Q: What surface of the target, a SpoIIAA-like protein from Nannocystis, does this 94-residue minibinder cover?

Target: MPFRYEELVTPRGRPYVRVHVSGDISLGDAEEYVTRFLGPYRGRHVLSVVASGTEYSAKARKHLLSMSDAGPHATVTTSALVRAAINLMTRFANTGKYRVFADEFEAMAWLDDQEA

Starting binder: NMTLKDVFDEFLDKAEKIAKKNQVSKLDDLFDDFDKKVEEVFDKNKFLEYLEDFLEKFKKLLDKIKKKAPKIYKELKKFFDILLSFYEYIIENN

The two are predicted to dock like this:
């Protein structure tokens, strides 16, 4: 199971979903993820913590780009490569509420400052 | 001073120097420096033009270093593939 979801509350009292991401992410996995954040978790603040060695298929990456209407989203990864790539894409896509961090505590501070 | 195009060109020049010296340990700094500079000079109006040029030059660099610096090639190829997938997504939806 590549996604483990927890419903939590930030230090300022904002409800958010923490997602632990690991393993190989297929198109089917990405479809489940998008369905969840367009349904029961719609508009939620999201903290995605990506484990070392996580791999996304090309189809999964493409499907995740189609997700709109998501609430503020912070991703945590130790990969400088991934941070540089994703941050470049989000500056163009004008998502506004998406950012990638090396450190989970920095990600949480940023996320907690975002309004829904 | 620097434009987004200059930042893209600088990345490729630095990546080539890193590959020639086989300095795998410098890759994280390369990516972090790129991310910081892009933030400072981002230009949404010219982005697609500059990205297309960047990816063309990047592919040529990858071909040049594939056999000589395979570990560096592997990491730079991952970065390239993510950006290429994004570019293709934009083009398909425009």
């Amino acid at each position: 199971m590549p996604f483990r979801y927890e419903e939590l509350v930030t230090p300022r009292g904002r409800p958010y979903v923490r997602v632990h991401v690991s393993g190989d992410i297929s198109l089917g996995d990405a479809e489940e993820y998008v369905t969840r954040f367009l349904g029961p978790y719609r508009g939620r603040h999201v903290l995605s913590v990506v484990a070392s060695g996580t791999e996304y298929s090309a189809k999964a990456r493409k499907h995740l780009l189609s997700m709109s209407d998501a609430g503020p989203h912070a991703t945590v990864t130790t990969s400088a490569l991934v941070r540089a790539a994703i941050n470049l894409m989000t500056r163009f896509a004008n998502t506004g509420k998406y950012r990638v961090f090396a450190d989970e505590f920095e990600a949480m501070a940023w996320l907690d400052d975002q309004e829904a | 001073n620097m434009t987004l195009k200059d930042v893209f060109d600088e990345f490729l020049d630095k990546a080539e120097k890193i590959a020639k010296k086989n300095q795998v340990s410098k890759l994280d700094d390369l990516f972090d420096d790129f991310d910081k500079k892009v933030e400072e000079v981002f230009d949404k109006n010219k982005f697609l033009e500059y990205l297309e040029d960047f990816l063309e030059k990047f592919k040529k660099l990858l071909d040049k270093i594939k056999k000589k610096a395979p570990k560096i090639y592997k990491e730079l190829k991952k970065f390239f593939d993510i950006l290429l997938s994004f570019y293709e997504y934009i083009i398909e939806n425009n």

A: Mainly a helical, hydrophobic stretch of the target: Ala80, Leu81, Ala84, Ala85, Leu88, Met89 and Phe92, with Leu65 alongside. The target's Lys62, Arg83 and Arg91 add positive charge. All structures and binding effects here come from computation, not measurement.

Q: With the starting binder as the reference, what do Phe79 to Met and Ile90 to Lys do?

A: Binder Phe79 rests on target Leu81, Ala84 and Ala85, and Ile90 on target Phe92. The predicted effect is neutral, so the reference stays. Met79 keeps only Leu81, Lys90 still meets Phe92, and binder Leu83 gains target Met89. Both new side chains may offer enough nonpolar surface to substitute.

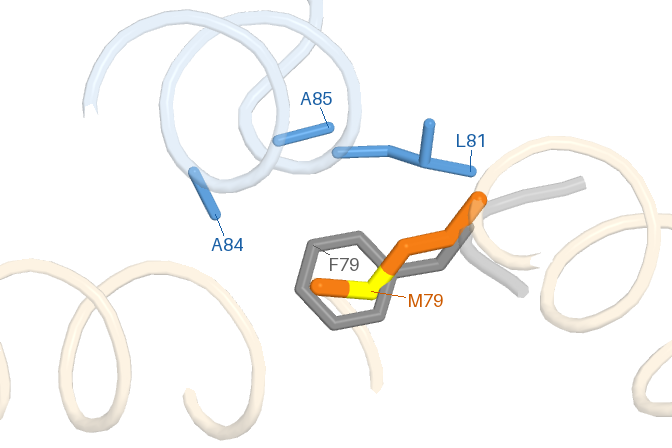
Phe79 to Met near target Leu81, Ala84 and Ala85, with the old side chain gray, the new one orange and target residues blue. The close-ups each come from a single predicted structure, whose polar contacts are dashed; some don't hold up in repeat predictions, and the text doesn't count them.

Q: What about Ile82 to Phe?

A: Ile82 lies against target Ala85 and Met89. Predicted binding is about the same, and the edit is dropped. The ring keeps both partners and adds target Arg61 and Leu81, so extra contact alone need not help.

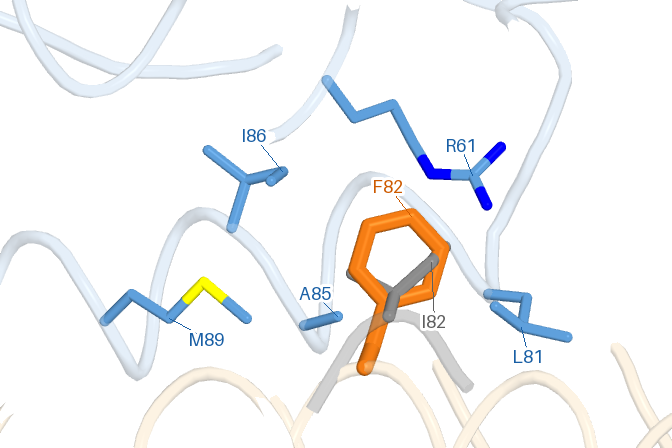
Ile82 to Phe among target Arg61, Leu81, Ala85 and Met89.

Q: And Lys44 to Ile, in the binder's third helix?

A: Lys44 leans on target Phe92 and hydrogen-bonds to its backbone. The edit is predicted to weaken binding greatly and is discarded. The binder can no longer be placed reliably. Isoleucine cannot make that hydrogen bond, but whether this is the cause is unclear.

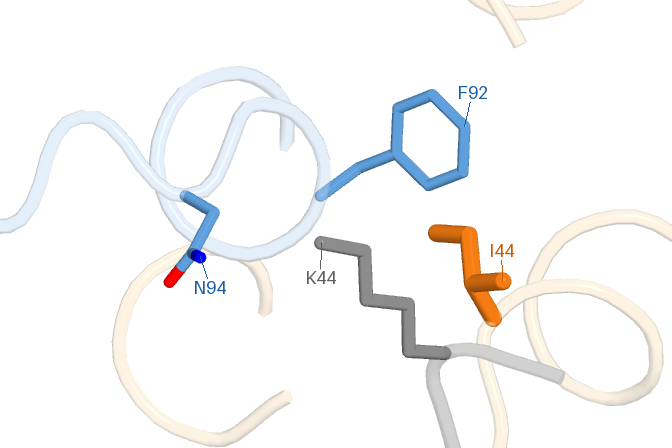
Lys44 to Ile, overlaid on the reference pose near target Phe92 and Asn94.

Q: How does Phe79 to Arg fare?

A: It removes the ring covering target Leu81, Ala84 and Ala85. The predicted effect is strongly negative, so Phe79 stays. No dependable arrangement emerges, probably because this nonpolar patch offers a charge no partner.

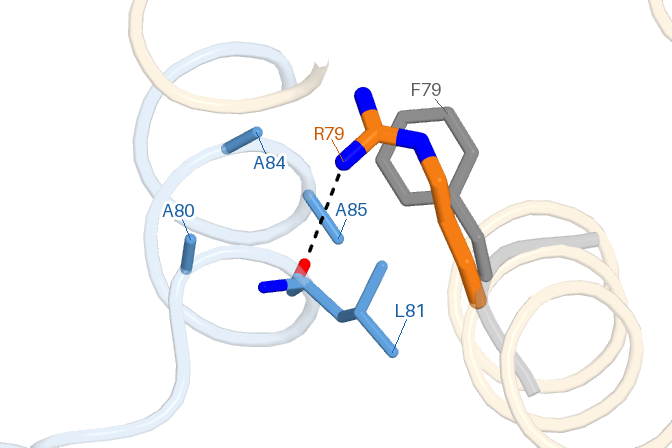
Phe79 to Arg beside target Leu81, Ala84 and Ala85.

Q: What happens with Phe86 to Trp?

A: Phe86 touches target Leu65, Met89 and Phe92. The predicted effect is neutral, leaving the reference in place. Tryptophan retains Leu65 and Met89 but loses Phe92, so a larger ring seems to fit without adding anything.

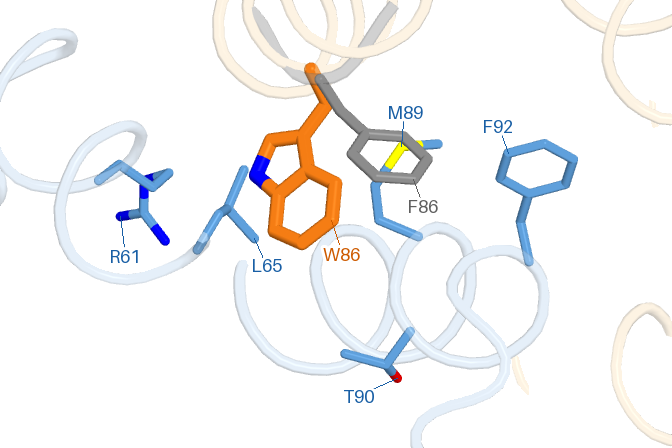
Phe86 to Trp with target Leu65, Met89 and Phe92.

Q: The next round pairs Val38 to Ser with Tyr89 to Gln. What follows?

A: Val38 contacts target Leu88, while Tyr89 contacts target Lys62 and Leu65. The pair is predicted to strengthen binding and becomes the reference. Ser38 and the backbone of binder Asp35 now hydrogen-bond to target Arg91, which loses its salt bridge to binder Glu39. Gln89 keeps only Lys62. The new bonds may explain the gain, but neither edit is tested alone.

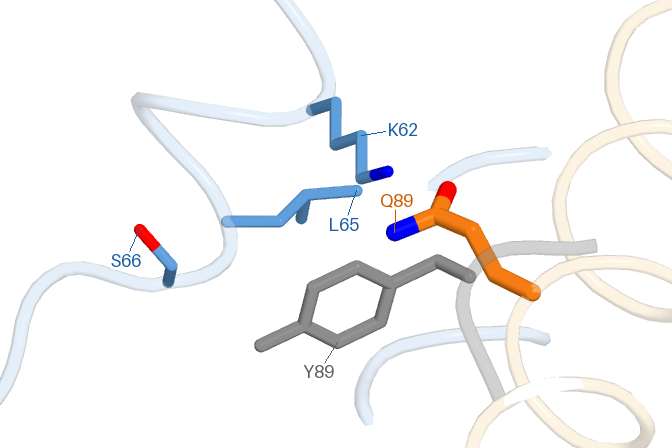
Tyr89 to Gln near target Lys62, Leu65 and Ser66.

Q: On that reference, what does Lys44 to Tyr do?

A: It replaces the lysine that holds target Phe92 by ring and backbone. This is predicted to weaken binding sharply and is not kept. With no trustworthy placement, contacts cannot explain why; a bulky ring may fit poorly in this setting.

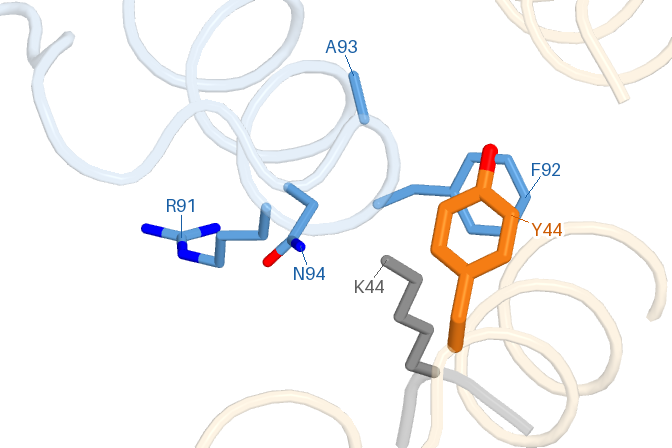
Lys44 to Tyr, overlaid on the reference pose by target Arg91, Phe92 and Asn94.

Q: And Ser38 to Tyr with Phe79 to Lys?

A: Ser38 bonds to target Arg91, and Phe79 covers target Leu81, Ala84 and Ala85. The predicted effect is strongly negative, and both edits are dropped. The binder's position becomes uncertain. A charge at 79 is a plausible cause, as with arginine, though Tyr38 could contribute.

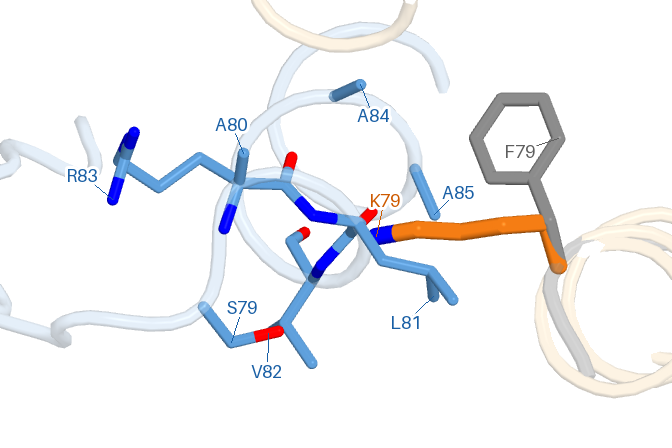
Phe79 to Lys, overlaid on the reference pose near target Leu81, Ala84 and Ala85.

Q: What about Phe31 to Tyr, in the second helix?

A: Phe31 sits on target Ala80 and Leu81. Predicted binding hardly moves, so the reference stands. Tyrosine keeps both contacts, suggesting that its hydroxyl is simply tolerated.

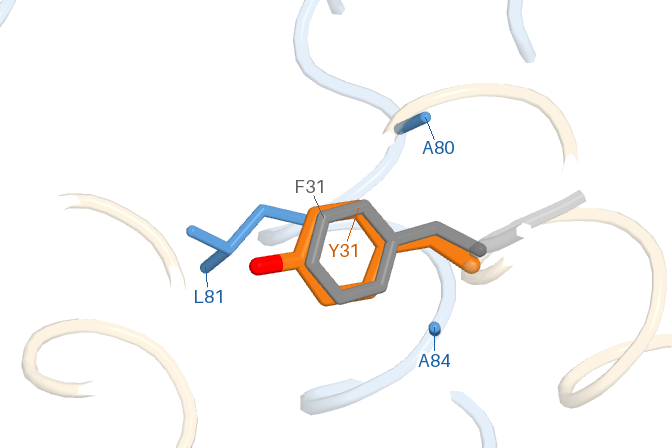
Phe31 to Tyr beside target Ala80, Leu81 and Ala84.

Q: What comes of Phe86 to Gly?

A: In this reference, Phe86 touches only target Met89. The predicted effect is positive, and Gly86 joins the reference. Glycine only grazes target Leu65 and Met89, but binder Ser85 gains target Lys62 and binder Gln89 gains target Ser66. Binder Asp35 loses its backbone bond to target Arg91, and binder Leu83 leaves target Leu88. Removing the ring may let the fourth helix settle closer, which tryptophan would not allow.

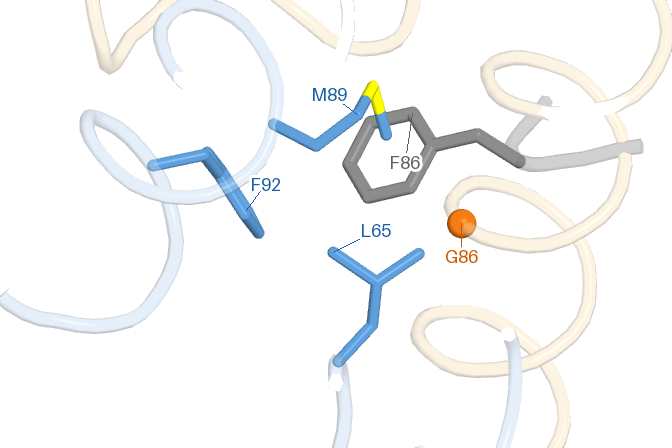
Phe86 to Gly with target Leu65, Met89 and Phe92.

Q: How about Glu49 to Pro with Glu75 to Ile?

A: Glu49 has no consistent target partner, and Glu75 rests on target Leu81. The predicted effect is neutral, and neither is kept. Pro49 also lacks a partner and Ile75 merely brushes Leu81, so both positions look peripheral.

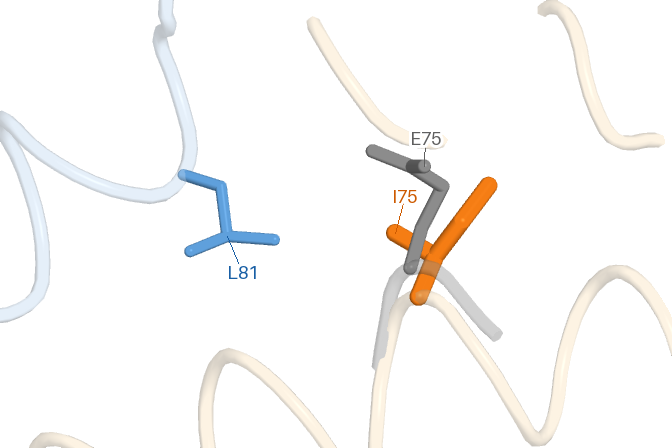
Glu75 to Ile near target Leu81.

Q: And Asp28 to Phe?

A: Asp28 lies against target Ala80. The edit is predicted to weaken binding greatly, so Asp28 remains. Phe28 finds no lasting contact, and the binder shifts: its Leu4 meets target Leu88 and its Val7 meets target Ala80 and Leu81, while its Phe8 and Phe31 lose those partners. The ring may not fit the original arrangement.

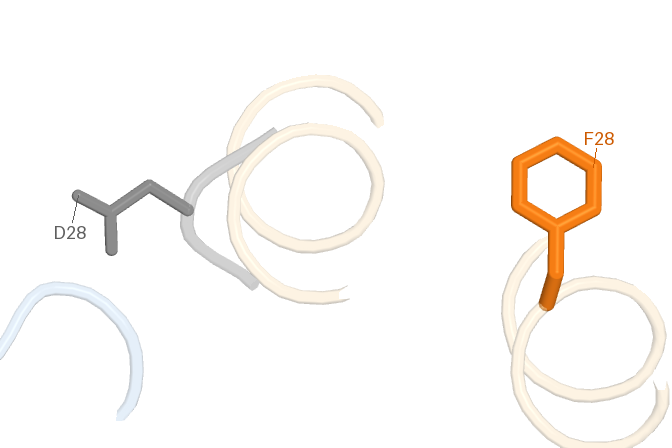
Asp28 to Phe, with the old binder overlaid on the new pose and no target residue close enough to draw.

Q: What do Glu75 to Leu and Glu92 to Gln do together?

A: Glu75 touches target Leu81, and Glu92 forms a salt bridge with target Lys62. Predicted binding is essentially unchanged, and the reference holds. Leu75 keeps Leu81, while Gln92 scarcely reaches Lys62 and binder Ser85 loses it. That salt bridge seems dispensable, unless the leucine compensates.

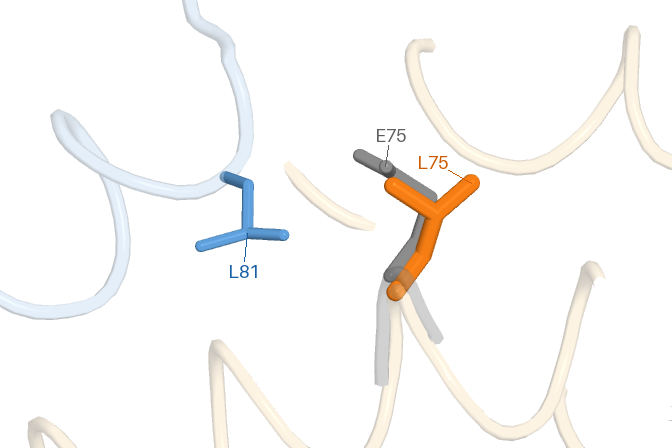
Glu75 to Leu beside target Leu81.

Q: What about a round with Gln23 to Asp and Gln89 to Val?

A: Gln23, in a loop, makes no regular target contact; Gln89 meets target Lys62 and Ser66. These edits are predicted to strengthen binding, and both enter the reference. Val89 keeps those partners and adds target Leu65, Asp23 stays unengaged, and binder Ser38 loses its bond to target Arg91. Compact hydrophobic packing at 89 is a likely reason, though Asp23's charge could also suit this positive site.

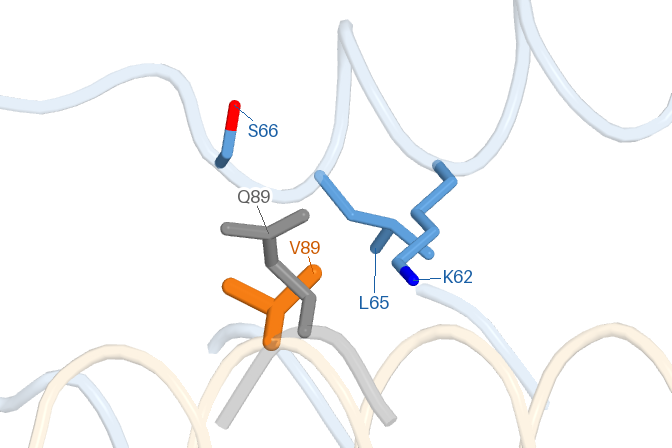
Gln89 to Val among target Lys62, Leu65 and Ser66.

Q: And Glu39 to Asp with Lys44 to Asp?

A: Glu39 now lies on target Arg91 and pairs with target Arg99. Lys44 touches and hydrogen-bonds to target Phe92 and Asn94. The predicted effect is neutral, so neither is adopted. Asp39 forms a salt bridge with Arg91, while Asp44 only skims Arg91 and Phe92. The bridge may compensate, or this reference may depend less on lysine.

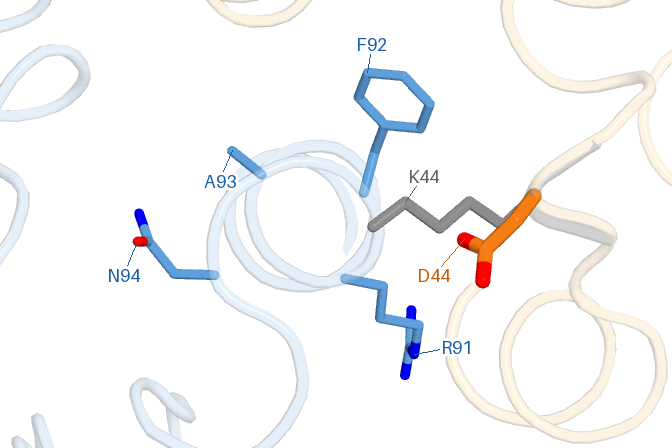
Lys44 to Asp near target Arg91, Phe92 and Asn94.

Q: What does Lys44 to Val do alone?

A: It removes the lysine bonded to target Asn94 and the Phe92 backbone. Predicted binding stays level, and the reference is retained. Val44 simply rests on Phe92, so those bonds appear unnecessary here. Isoleucine and tyrosine are larger and go into earlier references, so either size or context could explain the contrast.

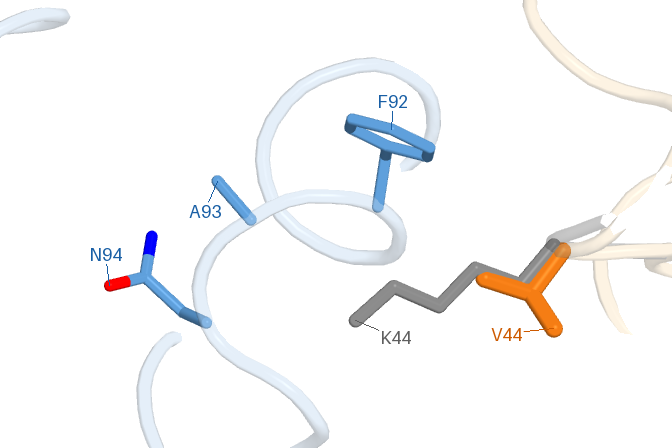
Lys44 to Val beside target Phe92, Ala93 and Asn94.

Q: Which design ranks highest overall?

A: The one carrying Gln23 to Asp, Val38 to Ser, Phe86 to Gly and Tyr89 to Val, which together are predicted to strengthen binding greatly over the start.

Its sequence is: NMTLKDVFDEFLDKAEKIAKKNDVSKLDDLFDDFDKKSEEVFDKNKFLEYLEDFLEKFKKLLDKIKKKAPKIYKELKKFFDILLSGYEVIIENN

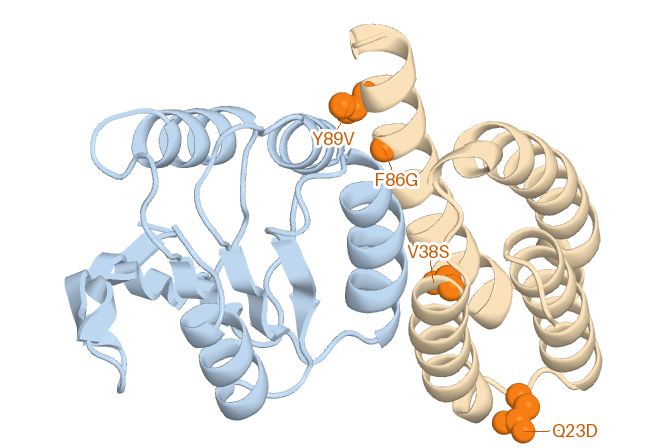
The whole final complex, with the target pale blue, the binder pale orange and side chains that differ from the start as orange spheres.

Q: So what does this target want from a binder?

A: The predictions favor a hydrophobic center with acidic edges. Binder Phe31 and Phe79 cover the patch around target Leu81, while binder Phe8, Phe34, Phe42, Phe47, Ile82 and Leu83 cover target Ala85, Leu88, Met89 and Phe92. Binder Asp32, Asp35, Glu39, Glu88 and Glu92 meet the surrounding positive charges, though many of these contacts go untested.

On the binder, the predictions favor a nonpolar side chain at 79, glycine over a ring at 86, and, on evidence from paired edits, serine at 38, valine at 89 and aspartate at 23. They argue against positive charge at 79 and phenylalanine at 28. At 44, lysine is the safest choice, valine and aspartate appear tolerated in the final setting, and isoleucine and tyrosine are best avoided.